The target, a YlxR family protein from an unclassified Eggerthella, had this sequence: MEKRTKQRTCIECRKACQKGELIRIVRTPDGQVEYDPSGKANGRGAYLCSLACLEKALQTHKLDKALRMKVNEEDNERIAQEVMSAVLD

The starting binder was a 117-residue nanobody (VHH): QVQLAESGGGLVQPGGSLRLSCSASGGLYAVNLLGWYRQAPGKQRELVASISSKSRGNTNYADSVKGRFTISRDNVEKRVYLEMNNLKPEDTAVYYCNARGFVSEYWGQGTQVTVSS

The predicted pose of the binder on its target:
Amino acid sequence: MEKRTKQRTCIECRKACQKGELIRIVRTPDGQVEYDPSGKANGRGAYLCSLACLEKALQTHKLDKALRMKVNEEDNERIAQEVMSAVLD
Amino acid sequence: QVQLAESGGGLVQPGGSLRLSCSASGGLYAVNLLGWYRQAPGKQRELVASISSKSRGNTNYADSVKGRFTISRDNVEKRVYLEMNNLKPEDTAVYYCNARGFVSEYWGQGTQVTVSS
Repeated sequence: MEKRTKQRTCIECRKACQKGELIRIVRTPDGQVEYDPSGKANGRGAYLCSLACLEKALQTHKLDKALRMKVNEEDNERIAQEVMSAVLD
Repeated sequence: QVQLAESGGGLVQPGGSLRLSCSASGGLYAVNLLGWYRQAPGKQRELVASISSKSRGNTNYADSVKGRFTISRDNVEKRVYLEMNNLKPEDTAVYYCNARGFVSEYWGQGTQVTVSS
């Protein structure tokens, strides 16, 4: 069963969208930041409605507040590469 | 704001060498391609060299510059370089740094390279 009926707000543009349509970045319980393509990873999620919103959110450091942690430049770069690789699939 | 800044242009005699540098600021992430383009007066902007952002750093060159120009990057300093050797008058152009992110394409302001006696 898909969870596409639940809604989340994009941290960049503030648009509400169905959860399955969003890019999820997660702070896992062990404090790691990663891209969650499944939408099911445990942890605090931040949602972006598009690659454009993700690009802008990374540039303006909006993940820090959304995940309640310092997201360093290495994490930002890795997250960006993970999402880019997934888009190419 | 992502900004690209070129440097290293100038006037040089035929057979000479120049090294162009491009620096990126403003949080440039997920860049899949970095490149140098050039545009001579009255001509279309053309690709000179590109380098992949992936760890292997695959390169591509215009036929007219193969063996004379070398593109490279420095991820620590967040710079891309173009080494130009054995310069010819037909290399005279404004050279632009280019980067492609997720959805955006970024250009520098350009640096003039003039190859003349």

The site was largely helical, formed by target residues Leu51 to His61 and Glu73 to Asp89. From the binder's CDR3 loop, Phe102 lay against target Leu51, Leu54, Glu55, Ala80, Val83 and Met84, a mostly hydrophobic patch, with binder Val103 beside it. From CDR1, Tyr29 rested on target Leu58, Gln59, Glu73, Asn76 and Glu77. Binder Ser104 and Tyr106 hydrogen-bonded to target Glu55 and Gln59, respectively. Numbering is sequential along each chain and follows no antibody scheme.

Each step altered the best design so far, called the template. All structures and their effects at the interface were predicted by computation, not measured.

## Step 1: Arg100Lys and Ser104Tyr

Arg100Lys with Ser104Tyr was predicted to improve binding greatly, and the variant became the template. Ser104 had offered only a hydrogen bond to target Glu55. Tyr104 packed against target Ala52, Glu55 and Lys56, while its backbone and that of binder Val103 bonded to the glutamate. Neither residue at position 100 made lasting contact, so the ring's broader surface was the likelier cause, although it was not tested alone.

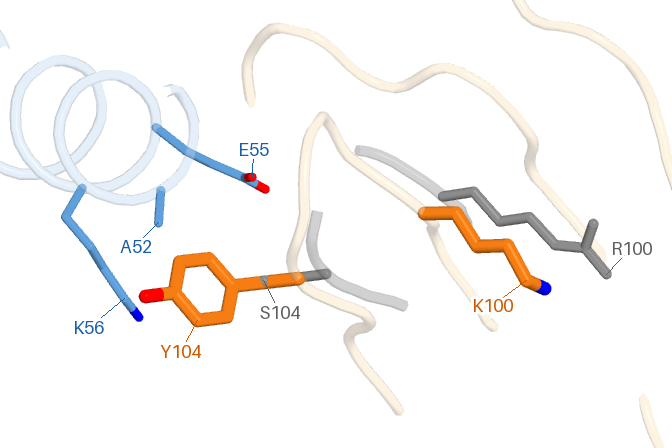
Ser104Tyr and Arg100Lys are shown with old side chains in gray, new ones in orange, and target Ala52, Glu55 and Lys56 in blue. In every panel, a dashed line is a polar contact in that particular model; the text goes by what most predictions agree on, which may be fewer bonds.

## Step 2: Tyr29His and Val103His

For Tyr29His with Val103His, the predicted effect was strongly negative. Tyr29 had bridged target Leu58 and the helix carrying Glu73, and Val103 had covered target Leu51 and Ala52. Polar histidines may have suited this packing poorly, but the variant could not be placed reliably on the target.

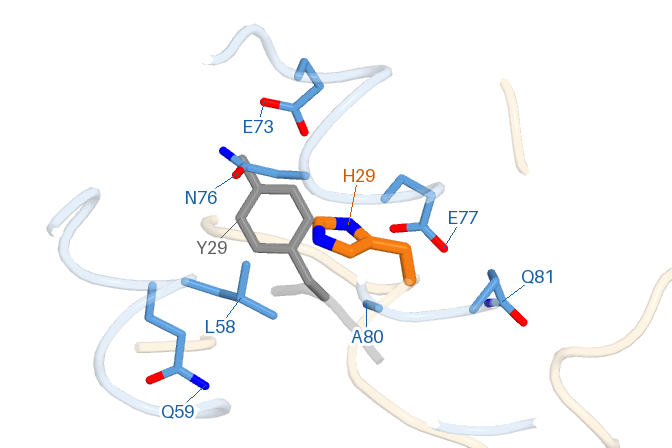
Tyr29His is laid onto the earlier pose, with target Leu58, Glu73, Asn76 and Glu77.

## Step 3: Gly26Pro and Tyr106Ser

Gly26Pro and Tyr106Ser were predicted to impair binding severely. Gly26 had only grazed target Gln59, whereas Tyr106 had hydrogen-bonded to target Glu55 and Gln59. Proline restricts the backbone and might have distorted CDR1, but with no dependable model of the complex the cause remained open.

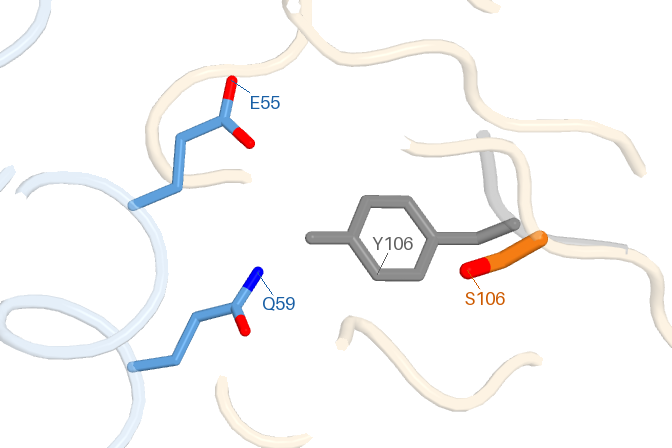
Tyr106Ser is shown with target Glu55 and Gln59.

## Step 4: Leu28Val and Phe102Arg

Combining Leu28Val with Phe102Arg had a large negative predicted effect. Position 28 stayed peripheral. Arg102 kept the backbone hydrogen bond to target Glu55 and touched Leu51 and Ala52, but gave up the phenylalanine's packing on target Ala80, Val83 and Met84. A charged side chain was probably a poor match for that nonpolar surface.

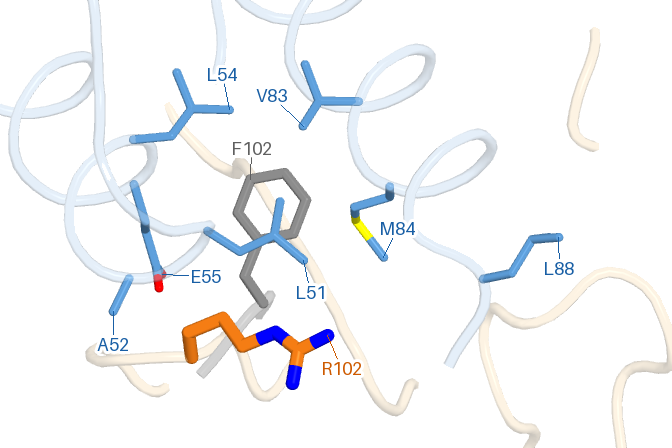
Phe102Arg is shown with target Leu51, Ala52, Glu55, Val83 and Met84.

## Step 5: Tyr29Trp and Tyr106Lys

Tyr29Trp with Tyr106Lys was predicted to impair binding greatly. Tyr29 had hydrogen-bonded to target Glu73, and Tyr106 to target Glu55 and Gln59. Tryptophan is bulkier than tyrosine and lacks its hydroxyl, so it may have fitted badly, though no trustworthy pose emerged to show this.

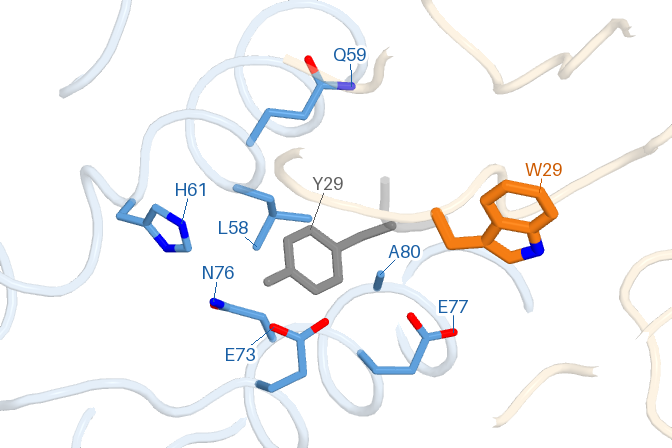
Tyr29Trp is laid onto the earlier pose, with target Leu58, His61, Glu73 and Glu77.

## Step 6: Leu28Tyr and Asn32Tyr

With Leu28Tyr and Asn32Tyr, the predicted effect was negative, though milder than the preceding losses. Tyr28 lost the leucine's faint contact with target Gln59 and Glu77, and Tyr32 lay against target Met84 as the asparagine had. The larger rings thus found no new partners.

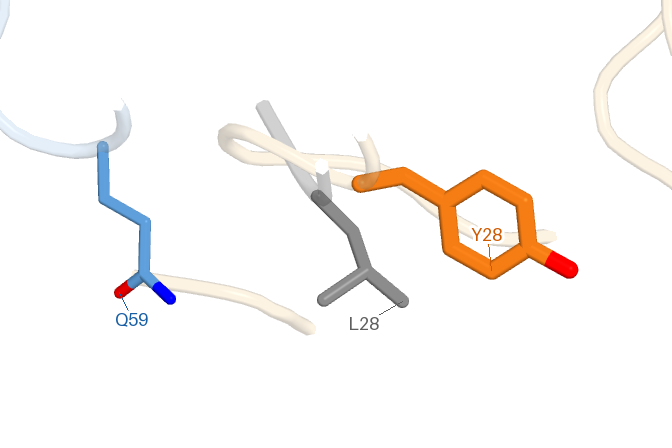
Leu28Tyr is shown with target Gln59.

## Step 7: Val31Ala and Phe102Trp

Val31Ala and Phe102Trp together had a strongly negative predicted effect. Val31 had merely brushed target Met84, while Phe102 had occupied the hydrophobic patch. The larger ring was therefore the more plausible cause, but the variant's position was too uncertain to reveal its contacts.

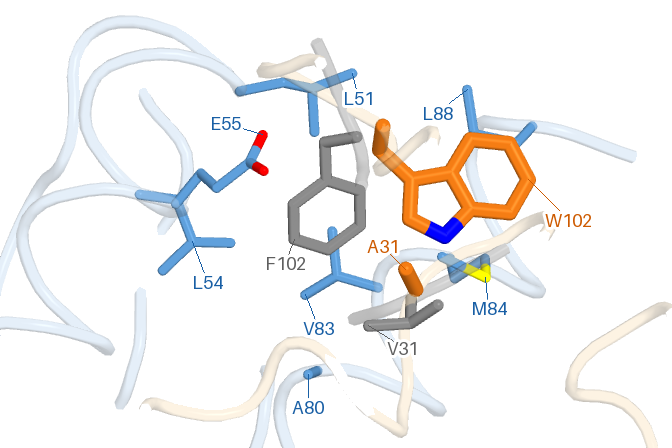
Phe102Trp and Val31Ala are laid onto the earlier pose, with target Leu51, Glu55, Val83 and Met84.

## Step 8: Tyr29Trp and Tyr104Thr

Pairing Tyr29Trp with Tyr104Thr was predicted to impair binding sharply. Trp29 kept only a glancing contact with target Glu77. Thr104 hydrogen-bonded to target Glu55 but lacked the ring's packing on Ala52 and Lys56. The binder shifted, bringing its Leu28 onto target Leu58 and Asn76, apparently a poor substitute for the tyrosine that had lain there.

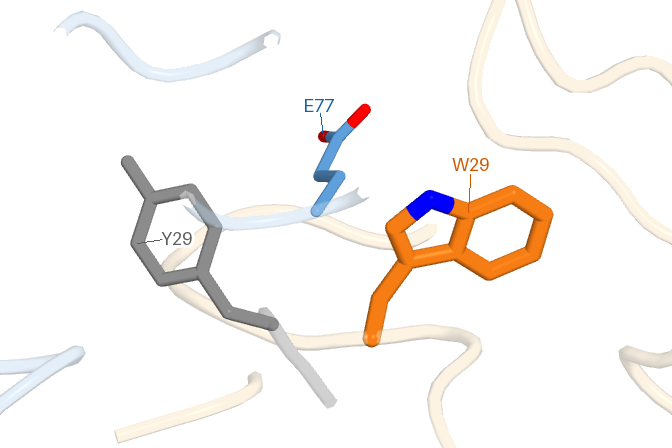
Tyr29Trp is shown with target Glu77, the old binder laid onto the new pose.

## Step 9: Tyr29Leu and Tyr104Arg

The predicted effect of Tyr29Leu with Tyr104Arg was strongly negative, and no reliable complex was obtained. Leucine could not reproduce the side-chain hydrogen bond to target Glu73, and arginine put a positive charge where a ring had lain against target Lys56. Either might have contributed.

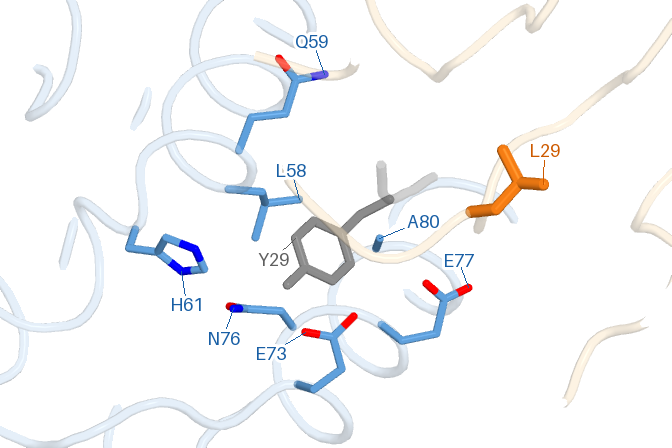
Tyr29Leu is laid onto the earlier pose, with target Leu58, Glu73, Asn76 and Glu77.

## Step 10: Phe102Tyr and Val103Phe

Phe102Tyr and Val103Phe were predicted to impair binding greatly. Both kept their backbone bonds to target Glu55, and Phe103 added contact with target Met84. Tyr102, however, left target Leu51, Leu54, Ala80 and Val83, resting only on Met84 and Leu88. The cost of burying a hydroxyl, or crowding by the neighbouring ring, may have displaced it.

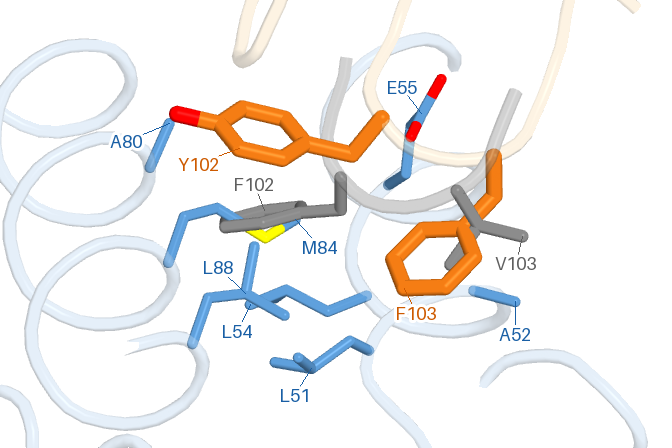
Phe102Tyr and Val103Phe are shown with target Leu51, Ala52, Glu55, Met84 and Leu88.

## Step 11: Gly101Arg and Phe102Tyr

Gly101Arg with Phe102Tyr also had a large negative predicted effect. Gly101 had sat just within reach of target Glu55, next to the binder's well-packed Phe102. An arginine could in principle pair with that glutamate, but the variant had no credible pose. Lost glycine flexibility and the added hydroxyl were both possible causes.

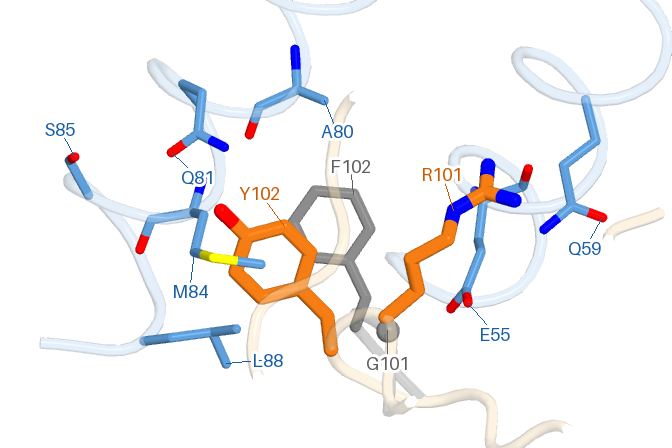
Phe102Tyr and Gly101Arg are laid onto the earlier pose, with target Glu55, Gln59, Ala80 and Met84.

## Step 12: Asn32Trp and Tyr106Asn

Together, Asn32Trp and Tyr106Asn were predicted to impair binding severely. Asn32 had touched target Met84, and Tyr106 had bonded to target Glu55 and Gln59. The new contacts could not be established. Taken with step 6, the result hinted that large rings did not suit position 32.

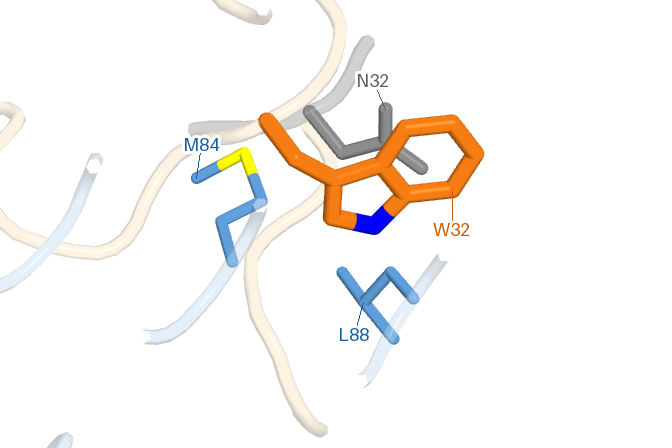
Asn32Trp is shown with target Met84 and Leu88.

## Step 13: Val103Gly and Tyr106Leu

For Val103Gly with Tyr106Leu, the predicted effect was strongly negative and the binding geometry uncertain. Glycine removed the side chain that had covered target Leu51 and Ala52, and may have loosened the backbone bonded to target Glu55. Leu106 lacked the tyrosine's hydroxyl, but its share in the loss was unknown.

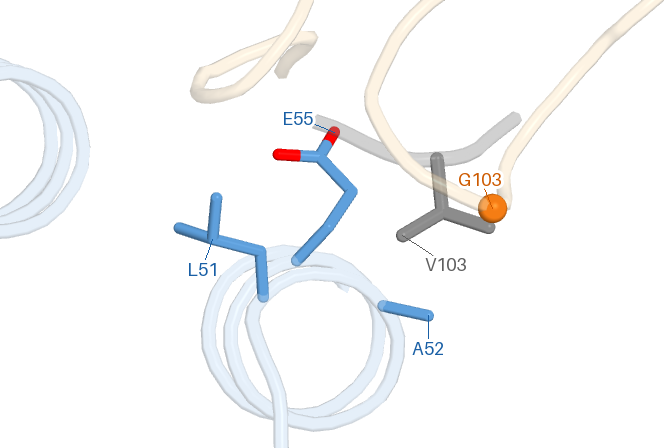
Val103Gly is shown with target Leu51, Ala52 and Glu55.

## Step 14: Lys54Arg and Gly57Asn

The CDR2 changes Lys54Arg and Gly57Asn were predicted to improve binding, and both entered the template. Neither position had made steady contact before. Arg54 now packed against target Met84 and formed a salt bridge with target Asp89, while Asn57 remained unengaged. Arginine's longer reach and broad charged group probably extended the interface, although the asparagine could have helped shape the loop.

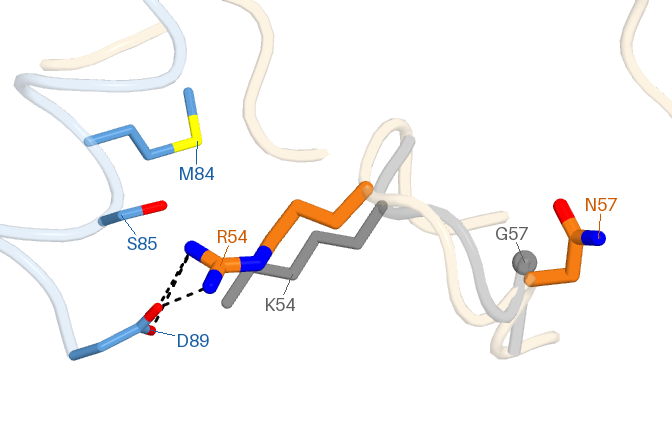
Lys54Arg and Gly57Asn are shown with target Met84, Ser85 and Asp89.

## Step 15: Phe102Trp and Tyr104Ser

Against the new template, Phe102Trp with Tyr104Ser had a strongly negative predicted effect. Trp102 reached the same target residues as phenylalanine. Ser104 still bonded to target Glu55, but lost the tyrosine's packing and its hydrogen bond to target Lys56. The contacts pointed to position 104, without excluding strain from the tryptophan.

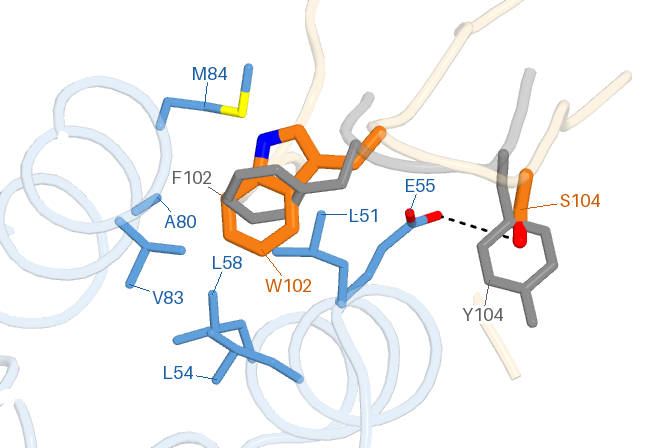
Phe102Trp and Tyr104Ser are shown with target Leu51, Leu54, Glu55, Val83 and Met84.

## Step 16: Tyr29Val and Phe102Tyr

Tyr29Val and Phe102Tyr were predicted to impair binding greatly. The short valine only skimmed the target, losing the bond to its Glu73. Tyr102 settled on target Leu51 and Ala52, away from Ala80, Val83 and Met84. As in step 10, the hydroxyl seemed poorly tolerated in the hydrophobic patch.

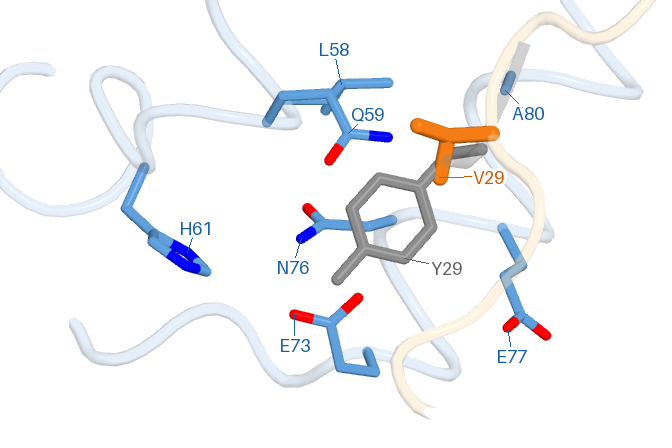
Tyr29Val is shown with target Leu58, His61, Glu73, Asn76 and Ala80.

## Step 17: Phe102Tyr and Tyr104Glu

Phe102Tyr with Tyr104Glu gave a large negative predicted effect and no convincing pose. Besides making the ring at position 102 more polar, the pair put an acid where tyrosine had packed on target Glu55. Lost packing and charge repulsion were plausible explanations.

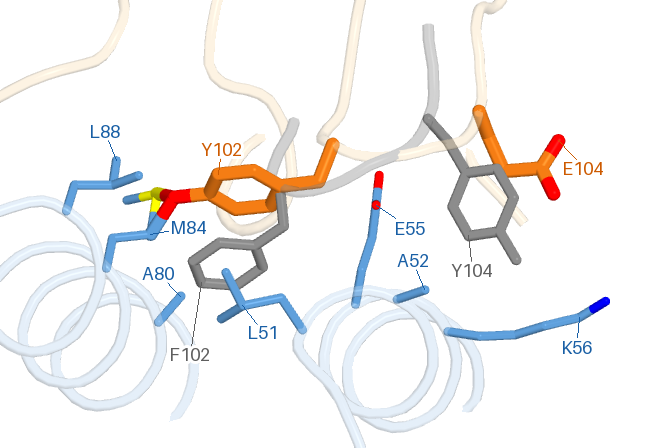
Phe102Tyr and Tyr104Glu are shown with target Leu51, Glu55, Lys56 and Met84.

## Step 18: Ala30Thr and Tyr104Ser

Ala30Thr and Tyr104Ser were predicted to impair binding sharply. Thr30 kept the alanine's contact with target Glu55, reached target Leu58 and hydrogen-bonded to target Gln59. Yet Ser104 again forfeited the ring's packing, binder Tyr29 lost its bond to target Glu73, and binder Arg54 left target Met84. These losses apparently outweighed the local gain.

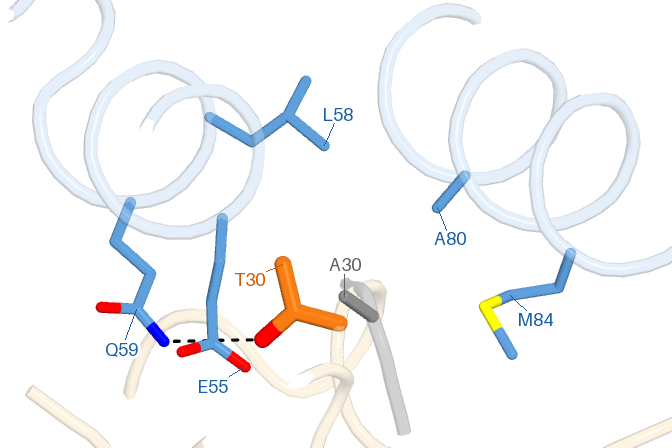
Ala30Thr is shown with target Glu55, Leu58 and Gln59.

## Step 19: Leu33Ile and Tyr106Glu

For Leu33Ile with Tyr106Glu, the predicted effect was positive, and both changes were kept. Neither new residue held a steady contact, so the hydrogen bonds from Tyr106 to target Glu55 and Gln59 were dispensable here. Binder Tyr29 left target His61 but gained packing on target Gln59 and Glu77 and a backbone bond to that glutamine. An indirect adjustment may have helped, but the contacts did not clearly explain the gain.

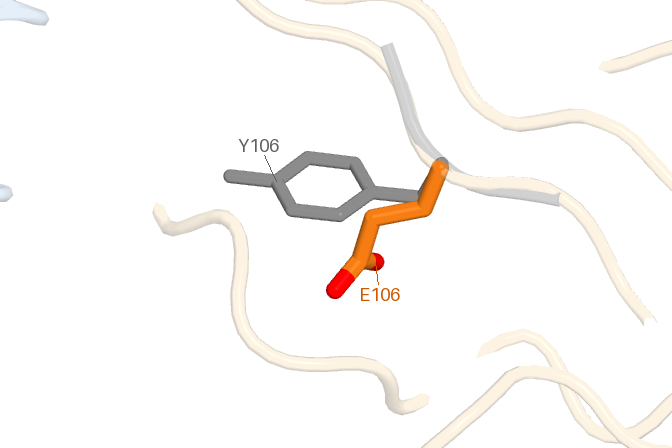
Tyr106Glu is shown with the old binder laid onto the new pose and no target residue close enough to draw.

## What the target wanted from a binder

The best design carried Leu33Ile, Lys54Arg, Gly57Asn, Arg100Lys, Ser104Tyr and Tyr106Glu. Its interface was modelled with confidence, and it was predicted to bind far better than the starting nanobody.

Its sequence was: QVQLAESGGGLVQPGGSLRLSCSASGGLYAVNILGWYRQAPGKQRELVASISSRSRNNTNYADSVKGRFTISRDNVEKRVYLEMNNLKPEDTAVYYCNAKGFVYEEWGQGTQVTVSS

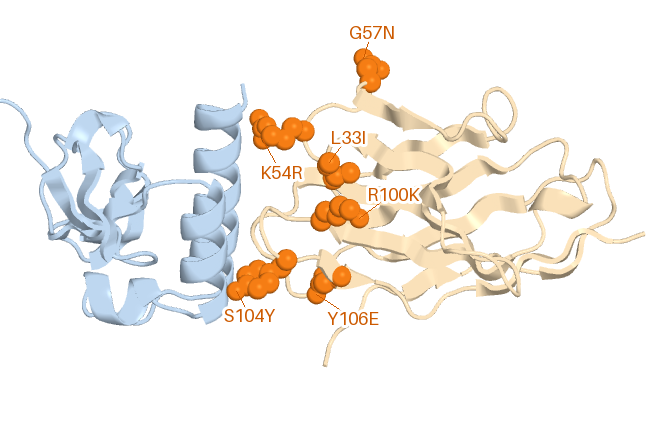
The final complex is shown with the target in pale blue, the binder in pale orange, and side chains that differ from the start as orange spheres.

The predictions favored an interface carried by aromatic side chains. In the final model, binder Phe102 placed a nonpolar ring on target Leu51, Ala52, Met84 and Leu88. Binder Tyr104 lay across target Glu55, Lys56 and Gln59, and binder Tyr29 spanned the helices from target Leu58 and Gln59 to Glu73, Asn76 and Glu77.

Around these rings, the models favored backbone hydrogen bonds, from binder Phe102 and the compact Val103 to target Glu55 and from binder Gly27 and Tyr29 to target Gln59. Positive side chains suited the acidic rim, where binder Arg54 paired with target Asp89 and the binder's framework Lys78 with target Glu77.

The predictions disfavored charge, a hydroxyl or extra bulk at binder position 102, every tested replacement of Tyr29, Val103 or Tyr104, and large rings at position 32. Position 106 needed no direct contact, although glutamate was the only replacement there to appear in an improved design. Because all changes came in pairs, these preferences remained inferences from recurring patterns.